Client: A glutamate on one strand of my target, Toxin PIN from Bifidobacterium mongoliense, meets all three binding loops of my nanobody.

The target is: MFTAFLDANVLVPVHLCDTLLRCAEVDLYRPIWSTKVVEEAKRAICRVHPDLSESRVSWRFSNMNTAFPFSEISDKQWEGLVSGVHLPDQDDRHVVAAAAAAGADVIVTSNLKDFPVVELAEYSLEPVGPDTFLCDMLDLNPNAVQHAVRMQIRNLKRPPMSVDKLLGYLKRANVPEFVADYRSRFTD

The starting binder is: DVQLVESGGGLVQPGGSLRLSCAASGRISSLYAMGWFRQAPGKEREFIGAIRLSTGVTYYALSEKGRFTISRDNSKNTLYLQMNSLRPEDTAVYYCAATSGRFYRYPQYIDYWGQGTLVTVSS

Computed backbone of the complex, before any changes:
């Protein structure tokens, strides 16, 4: 099954993260993340939203791991690979090591410049932005993506979320080409 | 439509080398990647490697690391598979593949297949 490692920065925006996971829930791809990436995402959320308690942030990721019980990779599975990874930012080497250890096909990340295509090809990995990745999901199975978006909206009940409002949140989460592509295919 | 025609298969001794070719024709501008698979008797089609057409970057199955090289002649729309240090377990039908999307490692997402060329590694 096509396997995507989700970098911390695509896990931080709540609606983007949910759209990515809803696409995985309908079997469009297999999601993978590491314990370290989850901890990075939690820290980033707490910095941006200092009013949120650590327990509330942890509850979000606990629910994510409950929904996908085989997606989290422990540090022991990839730590031995880190020293052989060459990247512009040494602090991102764990992402490549974990994705390679999991047998991922792609790393989904907002920071494409930190993951040179030639370096990742050594690990049979392709870096991809979340905007492009979601467009790839639409190309693969547009009806499955529509179902995933409808389920995402149905879960947001008070007040009810419209498709247009969700797409507005996603555009602000920097997936504007996905939003345009979705609108061109569907009149939800 | 895209049409793929493999050539260059045959009998080779263990330790030998062989170069496979895949001539592509038709609406090639819509393709994302081209690649090679193989199928040994009684086994499933196995990904060998691919080239992303827009960048020329190659991706290999980790199990085939170092022995096989993919290259492309852009002027002829021809994909090559150079196979070195061949072993009896490399005996298979080799398939050229092309797809319009990122899912080039999985047979079920390949849009176009060649007819295959048999490679036999035996003394």
């Amino acid at each position: 099954m096509f396997t995507a490692f989700l970098d911390a920065n695509v896990l931080v925006p709540v609606h983007l993260c949910d759209t990515l996971l809803r696409c995985a829930e309908v079997d469009l791809y297999r999601p993978i993340w590491s314990t370290k990436v989850v901890e990075e995402a939690k820290r980033a959320i707490c910095r941006v939203h200092p009013d949120l308690s650590e327990s509330r942030v942890s509850w979000r990721f606990s629910n994510m791991n409950t929904a996908f019980p085989f997606s989290e990779i422990s540090d022991k599975q990839w730590e031995g690979l880190v020293s052989g990874v060459h990247l512009p930012d040494q602090d991102d080497r764990h992402v490549v090591a974990a994705a390679a250890a999991a047998g991922a096909d792609v790393i989904v990340t907002s920071n494409l410049k930190d993951f040179p295509v030639v370096e990742l090809a050594e690990y049979s990995l392709e870096p991809v932005g979340p905007d492009t990745f979601l467009c790839d999901m639409l190309d693969l199975n547009p009806n499955a993506v529509q179902h995933a978006v409808r389920m995402q909206i149905r879960n947001l009940k008070r007040p009810p979320m419209s498709v247009d409002k969700l797409l507005g949140y996603l555009k602000r989460a920097n997936v504007p080409e996905f939003v345009a592509d979705y609108r061109s295919r569907f009149t939800d | 439509d895209v049409q793929l025609v493999e050539s260059g298969g045959g009998l080779v001794q263990p330790g030998g080398s062989l170069r496979l070719s895949c001539a592509a024709s038709g609406r090639i501008s819509s393709l994302y990647a081209m690649g090679w698979f193989r199928q040994a008797p009684g086994k499933e089609r196995e990904f060998i490697g691919a080239i992303r057409l827009s960048t020329g970057v190659t991706y290999y199955a980790l199990s085939e690391k170092g022995r096989f090289t993919i290259s492309r002649d852009n002027s002829k729309n021809t994909l090559y598979l150079q196979m070195n240090s061949l072993r009896p377990e490399d005996t298979a039908v080799y398939y050229c593949a092309a797809t319009s999307g990122r899912f080039y490692r999985y047979p079920q997402y390949i849009d176009y297949w060649g007819q295959g060329t048999l490679v036999t590694v035996s003394s």

Consultant: That is target E126, numbering each chain sequentially rather than by antibody convention. Every structure and outcome here is computed, and none is measured.

Client: The first variant changes binder Y to Q at position 32 and Y to M at position 106. Y32 hydrogen-bonds to target E126, while Y106 rests against target M1, F2 and D105, hydrogen-bonding to D105 and the M1 backbone. Does affinity improve?

Consultant: No, predicted affinity falls sharply, so the starting design remains the parent sequence. No reliable binding arrangement emerges. Both edits remove a ring and a hydroxyl, and either loss could be responsible.

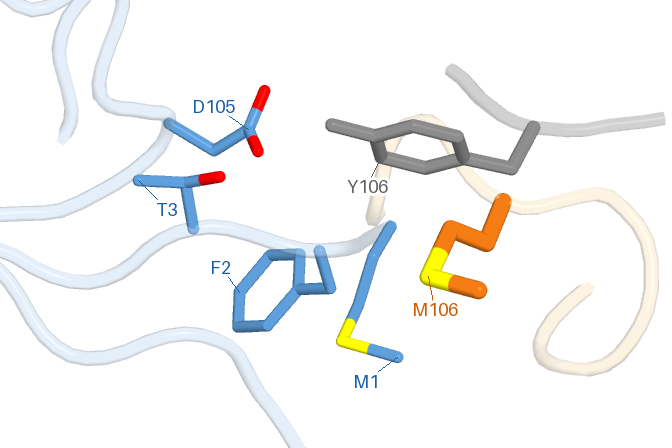
Y to M at position 106 beside target M1, F2 and D105, with the old side chain gray, the new one orange and target residues blue. Here and below, any dashes link polar atoms that lie close in one sampled model; the discussion ignores those that don't recur across predictions.

Client: Which way does binding move with F to V at position 103 and R to Y at position 105? F103 nestles among target F2, D136, M137 and L140. Binder R105 forms a salt bridge with target D105 and a hydrogen bond to the target's S124 backbone.

Consultant: Steeply downward in the prediction, with no convincing placement of the binder. Valine probably underfills a largely hydrophobic pocket, and tyrosine lacks arginine's charge, but their effects are not separated.

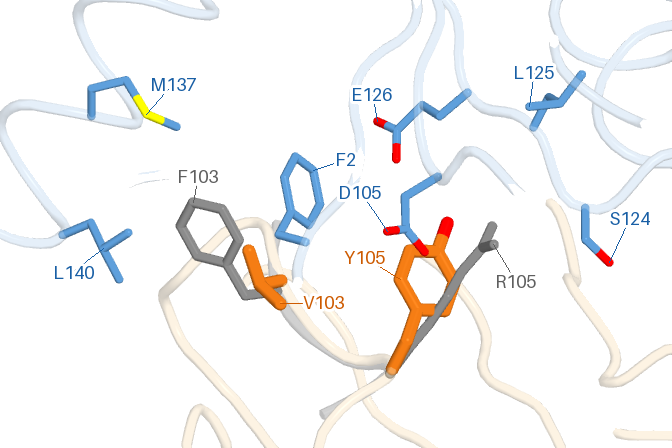
F to V at position 103 and R to Y at position 105, overlaid on the earlier pose near target F2, D105 and M137.

Client: Take R to H at position 52, which pairs with target E126, and Y to R at position 59, which leans on target A121. Is the effect positive, negative or null?

Consultant: Strongly negative for predicted affinity, and the binding geometry becomes uncertain. Histidine may fit poorly, or arginine may be a poor substitute for a ring against the target's helix.

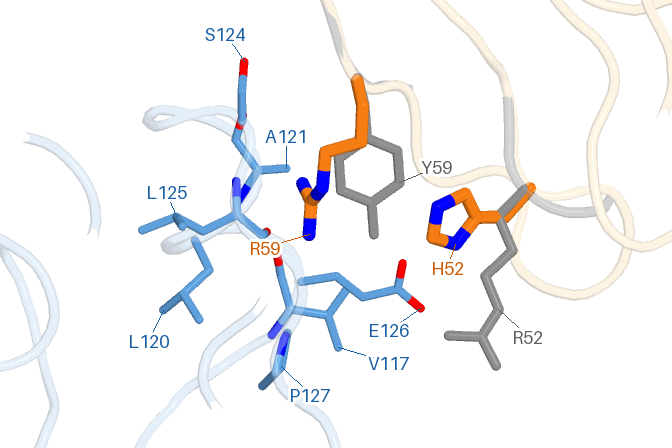
R to H at position 52 and Y to R at position 59, overlaid on the earlier pose near target A121 and E126.

Client: Say what R to S at position 105 does alone, given that arginine's links to target D105 and S124.

Consultant: It greatly loosens the modelled interaction, leaving no dependable pose. This isolates binder R105 as important, probably because short, neutral serine cannot replace its reach or its salt bridge.

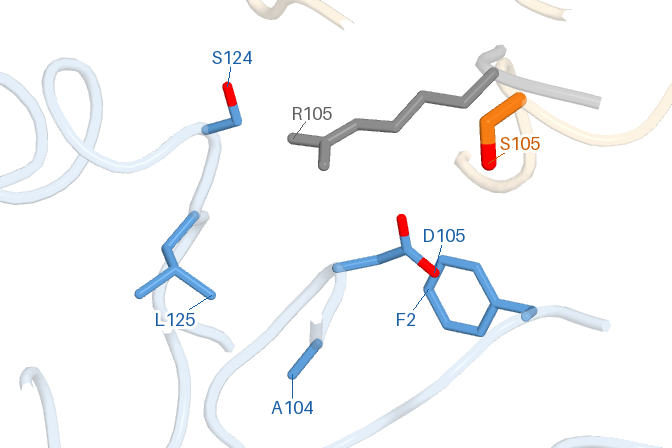
R to S at position 105 near target D105 and S124.

Client: Does V to T at position 57 with R to K at position 102 damage the interface? V57 touches target V117, and R102 lies against target V128 while bridging E126 and D136.

Consultant: Yes, binding is expected to suffer badly, and the new contacts are uncertain. Lysine keeps the charge but may not span both acids as arginine's broad tip does. Threonine also puts a hydroxyl at a hydrophobic contact, so either could contribute.

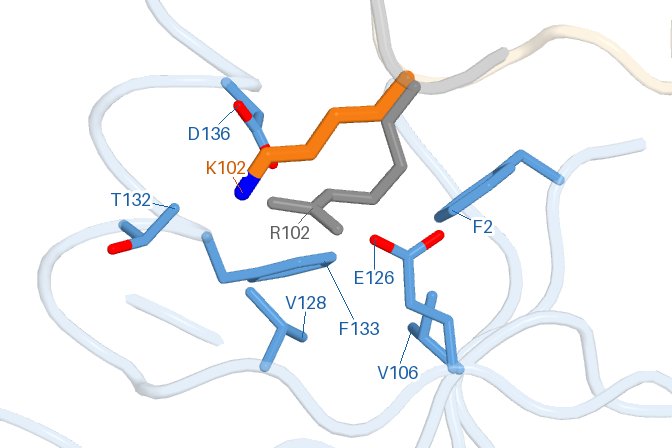
R to K at position 102, overlaid on the earlier pose near target E126, V128 and D136.

Client: Next is V to I at position 57, beside target V117, with S to R at position 100, which has no lasting target contact. Does this variant bind more tightly than the parent sequence?

Consultant: Yes, it is predicted to, and both edits carry forward. I57 reaches target V118 as well as V117, R100 still makes no stable contact, and binder R102 loses its packing against target E126. The added hydrophobic contact may help, though neither edit is tested alone.

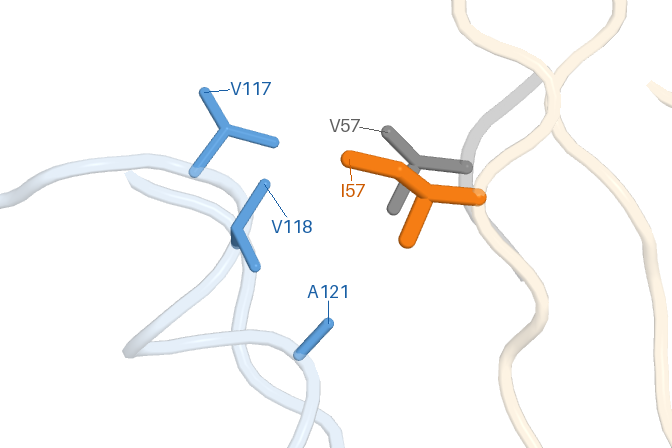
V to I at position 57 near target V117, V118 and A121.

Client: Does R to V at position 52, replacing a salt-bridge partner of target E126, gain affinity?

Consultant: Yes, computed affinity improves, and V52 joins the parent sequence. Valine only grazes E126, so the contacts do not explain the gain. Perhaps this arginine is dispensable because binder Y32, R102 and Y104 already engage that glutamate.

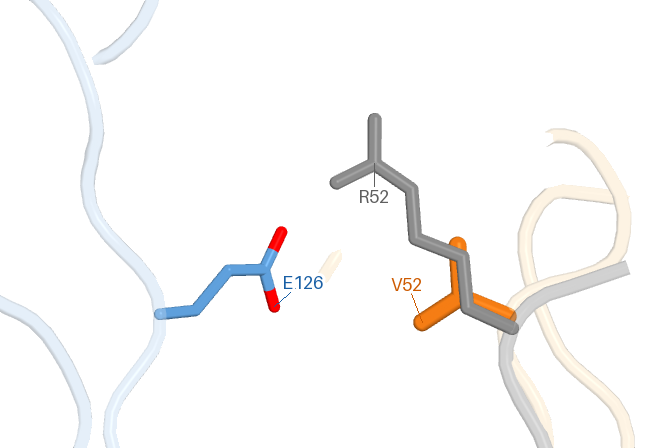
R to V at position 52 near target E126.

Client: Where does binding go with V to H at position 52, at the edge of target E126, and Y to M at position 106, against target M1, F2 and D105?

Consultant: Far downward, by prediction, without a trustworthy pose. Both substitutions appear in earlier unfavorable pairs, but never alone. Losing the tyrosine's hydrogen bonds is one plausible cause.

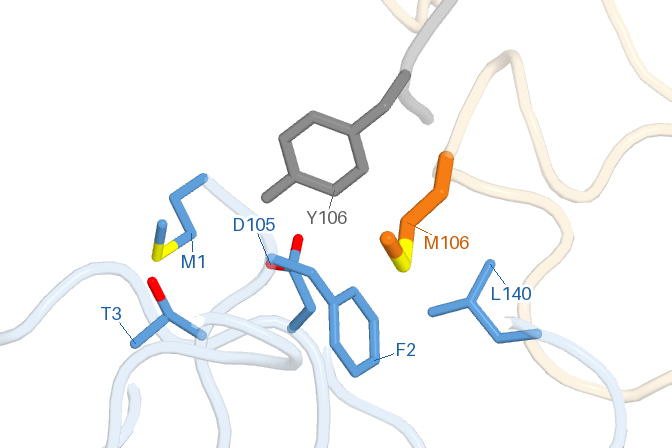
Y to M at position 106 near target M1, F2 and D105.

Client: What is the effect of F to M at position 103 with Y to I at position 106? The old rings share target F2, with F103 also touching target D136, M137 and L140, and Y106 bonding to target M1 and D105.

Consultant: Heavily negative for modelled binding. M103 keeps only target F2 and M137, and I106 only F2, without the hydrogen bonds. Nearby packing rearranges too. Hydrophobic character alone seems insufficient at one or both positions.

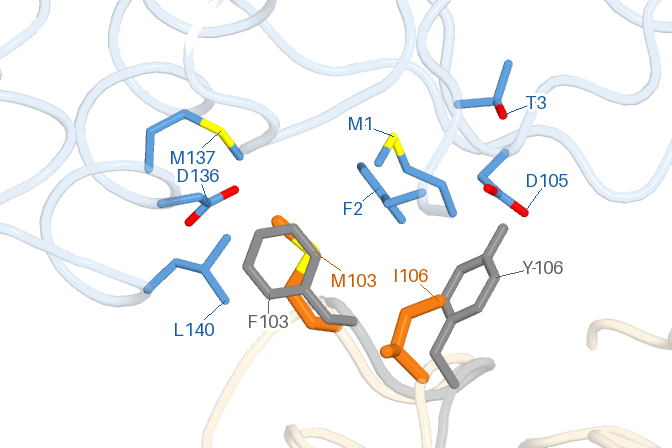
F to M at position 103 and Y to I at position 106 near target F2, D105 and M137.

Client: Tell me what I to K at position 57 and R to Y at position 105 do. I57 contacts target V117 and V118, and R105 holds target D105 and S124.

Consultant: They loosen the predicted interaction severely, and no clear arrangement remains. Losing R105 could suffice, judging by the serine variant, though a charge beside the target's valines may add to the cost.

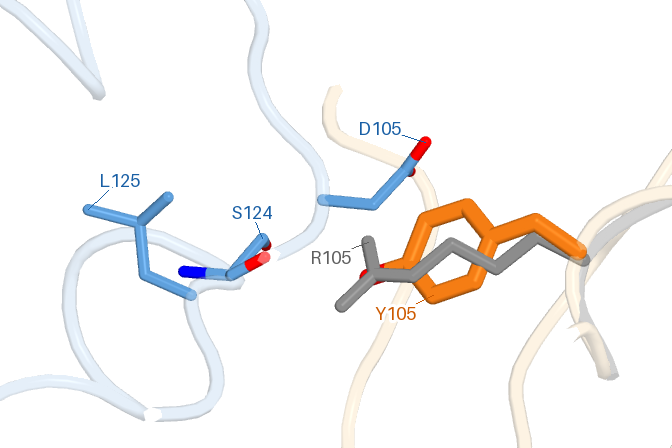
R to Y at position 105, overlaid on the earlier pose near target D105 and S124.

Client: Is the interface harmed by Y to I at position 32 with V to I at position 52? Y32 packs against and hydrogen-bonds to target E126, which V52 merely brushes.

Consultant: Yes, predicted binding suffers greatly, and the binder cannot be placed reliably. Isoleucine cannot supply the tyrosine's hydrogen bond, although extra bulk at position 52 might also matter.

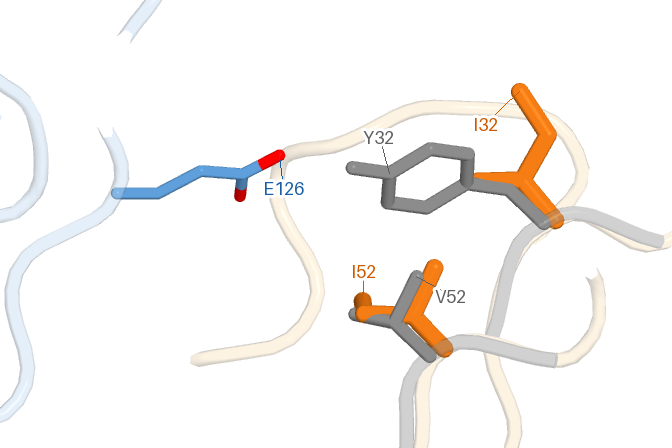
Y to I at position 32 and V to I at position 52 near target E126.

Client: Y59 lies against target A121 and S124. With Y to K at position 59, is binding tighter than in the parent sequence?

Consultant: No, it is computed to be much weaker. K59 forms a salt bridge with target D105 and hydrogen bonds to the target backbone at A104 and S124, but the pose shifts. Binder I57 moves from target V117 and V118 to A121 and S124, and binder Y104 loses its hydrogen bond to target E126. The new bonds apparently cannot repay that displacement.

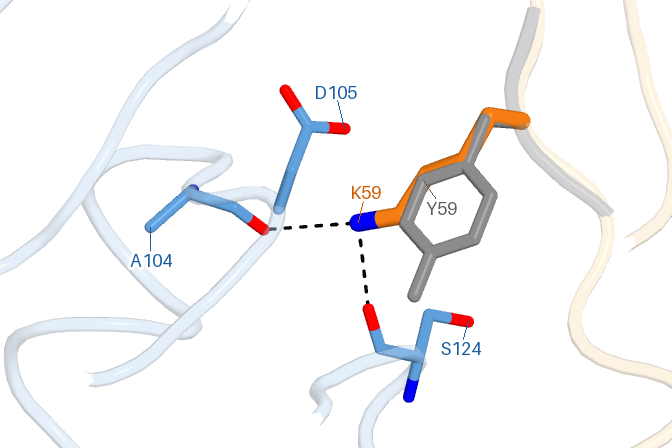
Y to K at position 59 near target A104, D105 and S124, with the old binder overlaid on the new pose.

Client: Is affinity gained by R to G at position 102 with Y to V at position 109? R102 touches target F2 and V128 and bridges E126 and D136, while Y109 rests on target L140.

Consultant: No, expected affinity drops steeply, with no credible pose. Glycine removes the bridging side chain and may make the loop floppier, while valine may fall short of L140. Their shares are unknown.

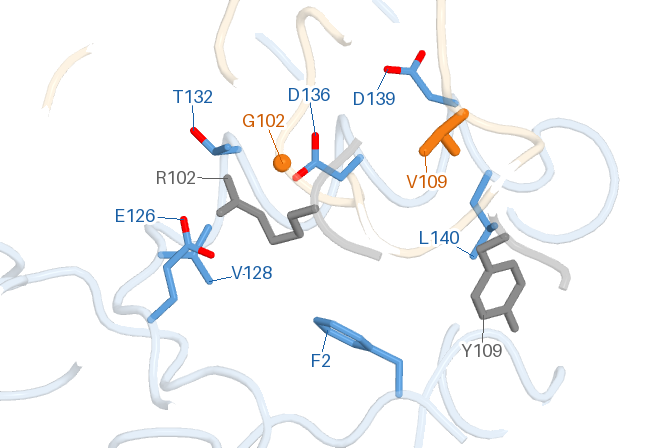
R to G at position 102 and Y to V at position 109 near target E126, D136 and L140.

Client: Which direction does binding take with Y to H at position 32, a partner of target E126, and Y to S at position 59, which covers target A121 and S124?

Consultant: Sharply downward in the prediction, leaving the contacts unresolved. Histidine may be too short to reproduce the hydrogen bond, and serine offers little packing surface. Either could explain it.

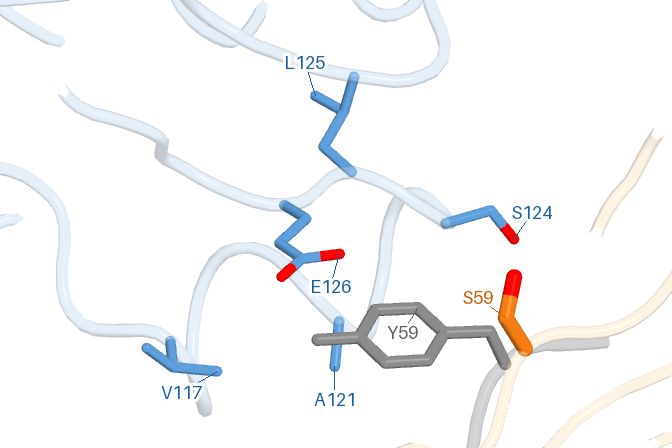
Y to S at position 59 near target A121, S124 and E126.

Client: Consider I to V at position 57, against target V117 and V118, and F to W at position 103, among target F2, D136, M137 and L140. Positive, negative or null?

Consultant: Positive for predicted affinity, and both edits are kept. V57 gives up target V118. W103 retains the phenylalanine's contacts, adds target F133 and hydrogen-bonds to the target's L28 backbone. Its larger ring and NH donor are the likelier explanation, although the edit is not isolated.

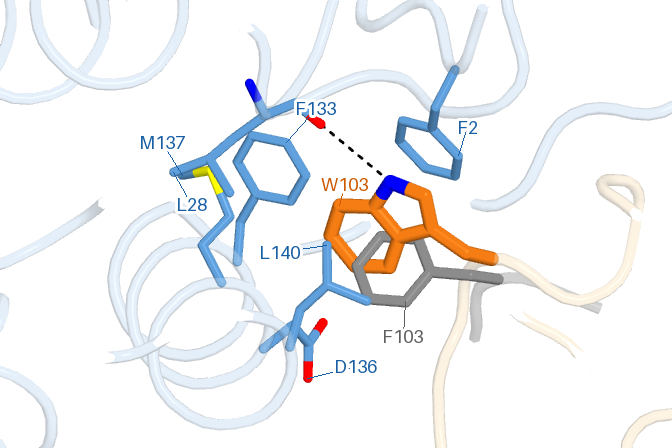
F to W at position 103 among target F2, L28, F133, D136, M137 and L140.

Client: Which design comes out best overall?

Consultant: That last variant, predicted to bind far better than the start. It differs by V52, R100 and W103, with position 57 back at valine.

Its sequence is: DVQLVESGGGLVQPGGSLRLSCAASGRISSLYAMGWFRQAPGKEREFIGAIVLSTGVTYYALSEKGRFTISRDNSKNTLYLQMNSLRPEDTAVYYCAATRGRWYRYPQYIDYWGQGTLVTVSS

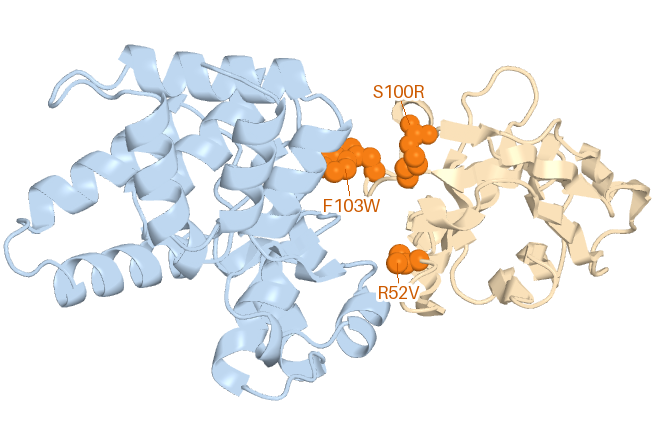
The final complex, with the target pale blue, the binder pale orange and side chains that differ from the start as orange spheres.

Client: So what does this target want from a binder?

Consultant: The predictions favor arginines and aromatics in the third binding loop, CDR3. Binder R105 pairs with target D105, and R102 spans target E126 and D136. W103 fills the pocket around target F2, F133 and M137, Y106 bonds to target M1 and D105, and Y109 covers target L140. Binder Y32 and Y104 offer hydroxyls to target E126.

In CDR2, they favor tyrosine at 59 against target A121, valine over arginine at 52, and valine or isoleucine at 57 beside target V117. The evidence is cleanest at 52, 59 and 105, where edits occur alone. They argue against shrinking the interface aromatics, replacing R102 or R105, or adding a salt bridge at the expense of the surrounding fit.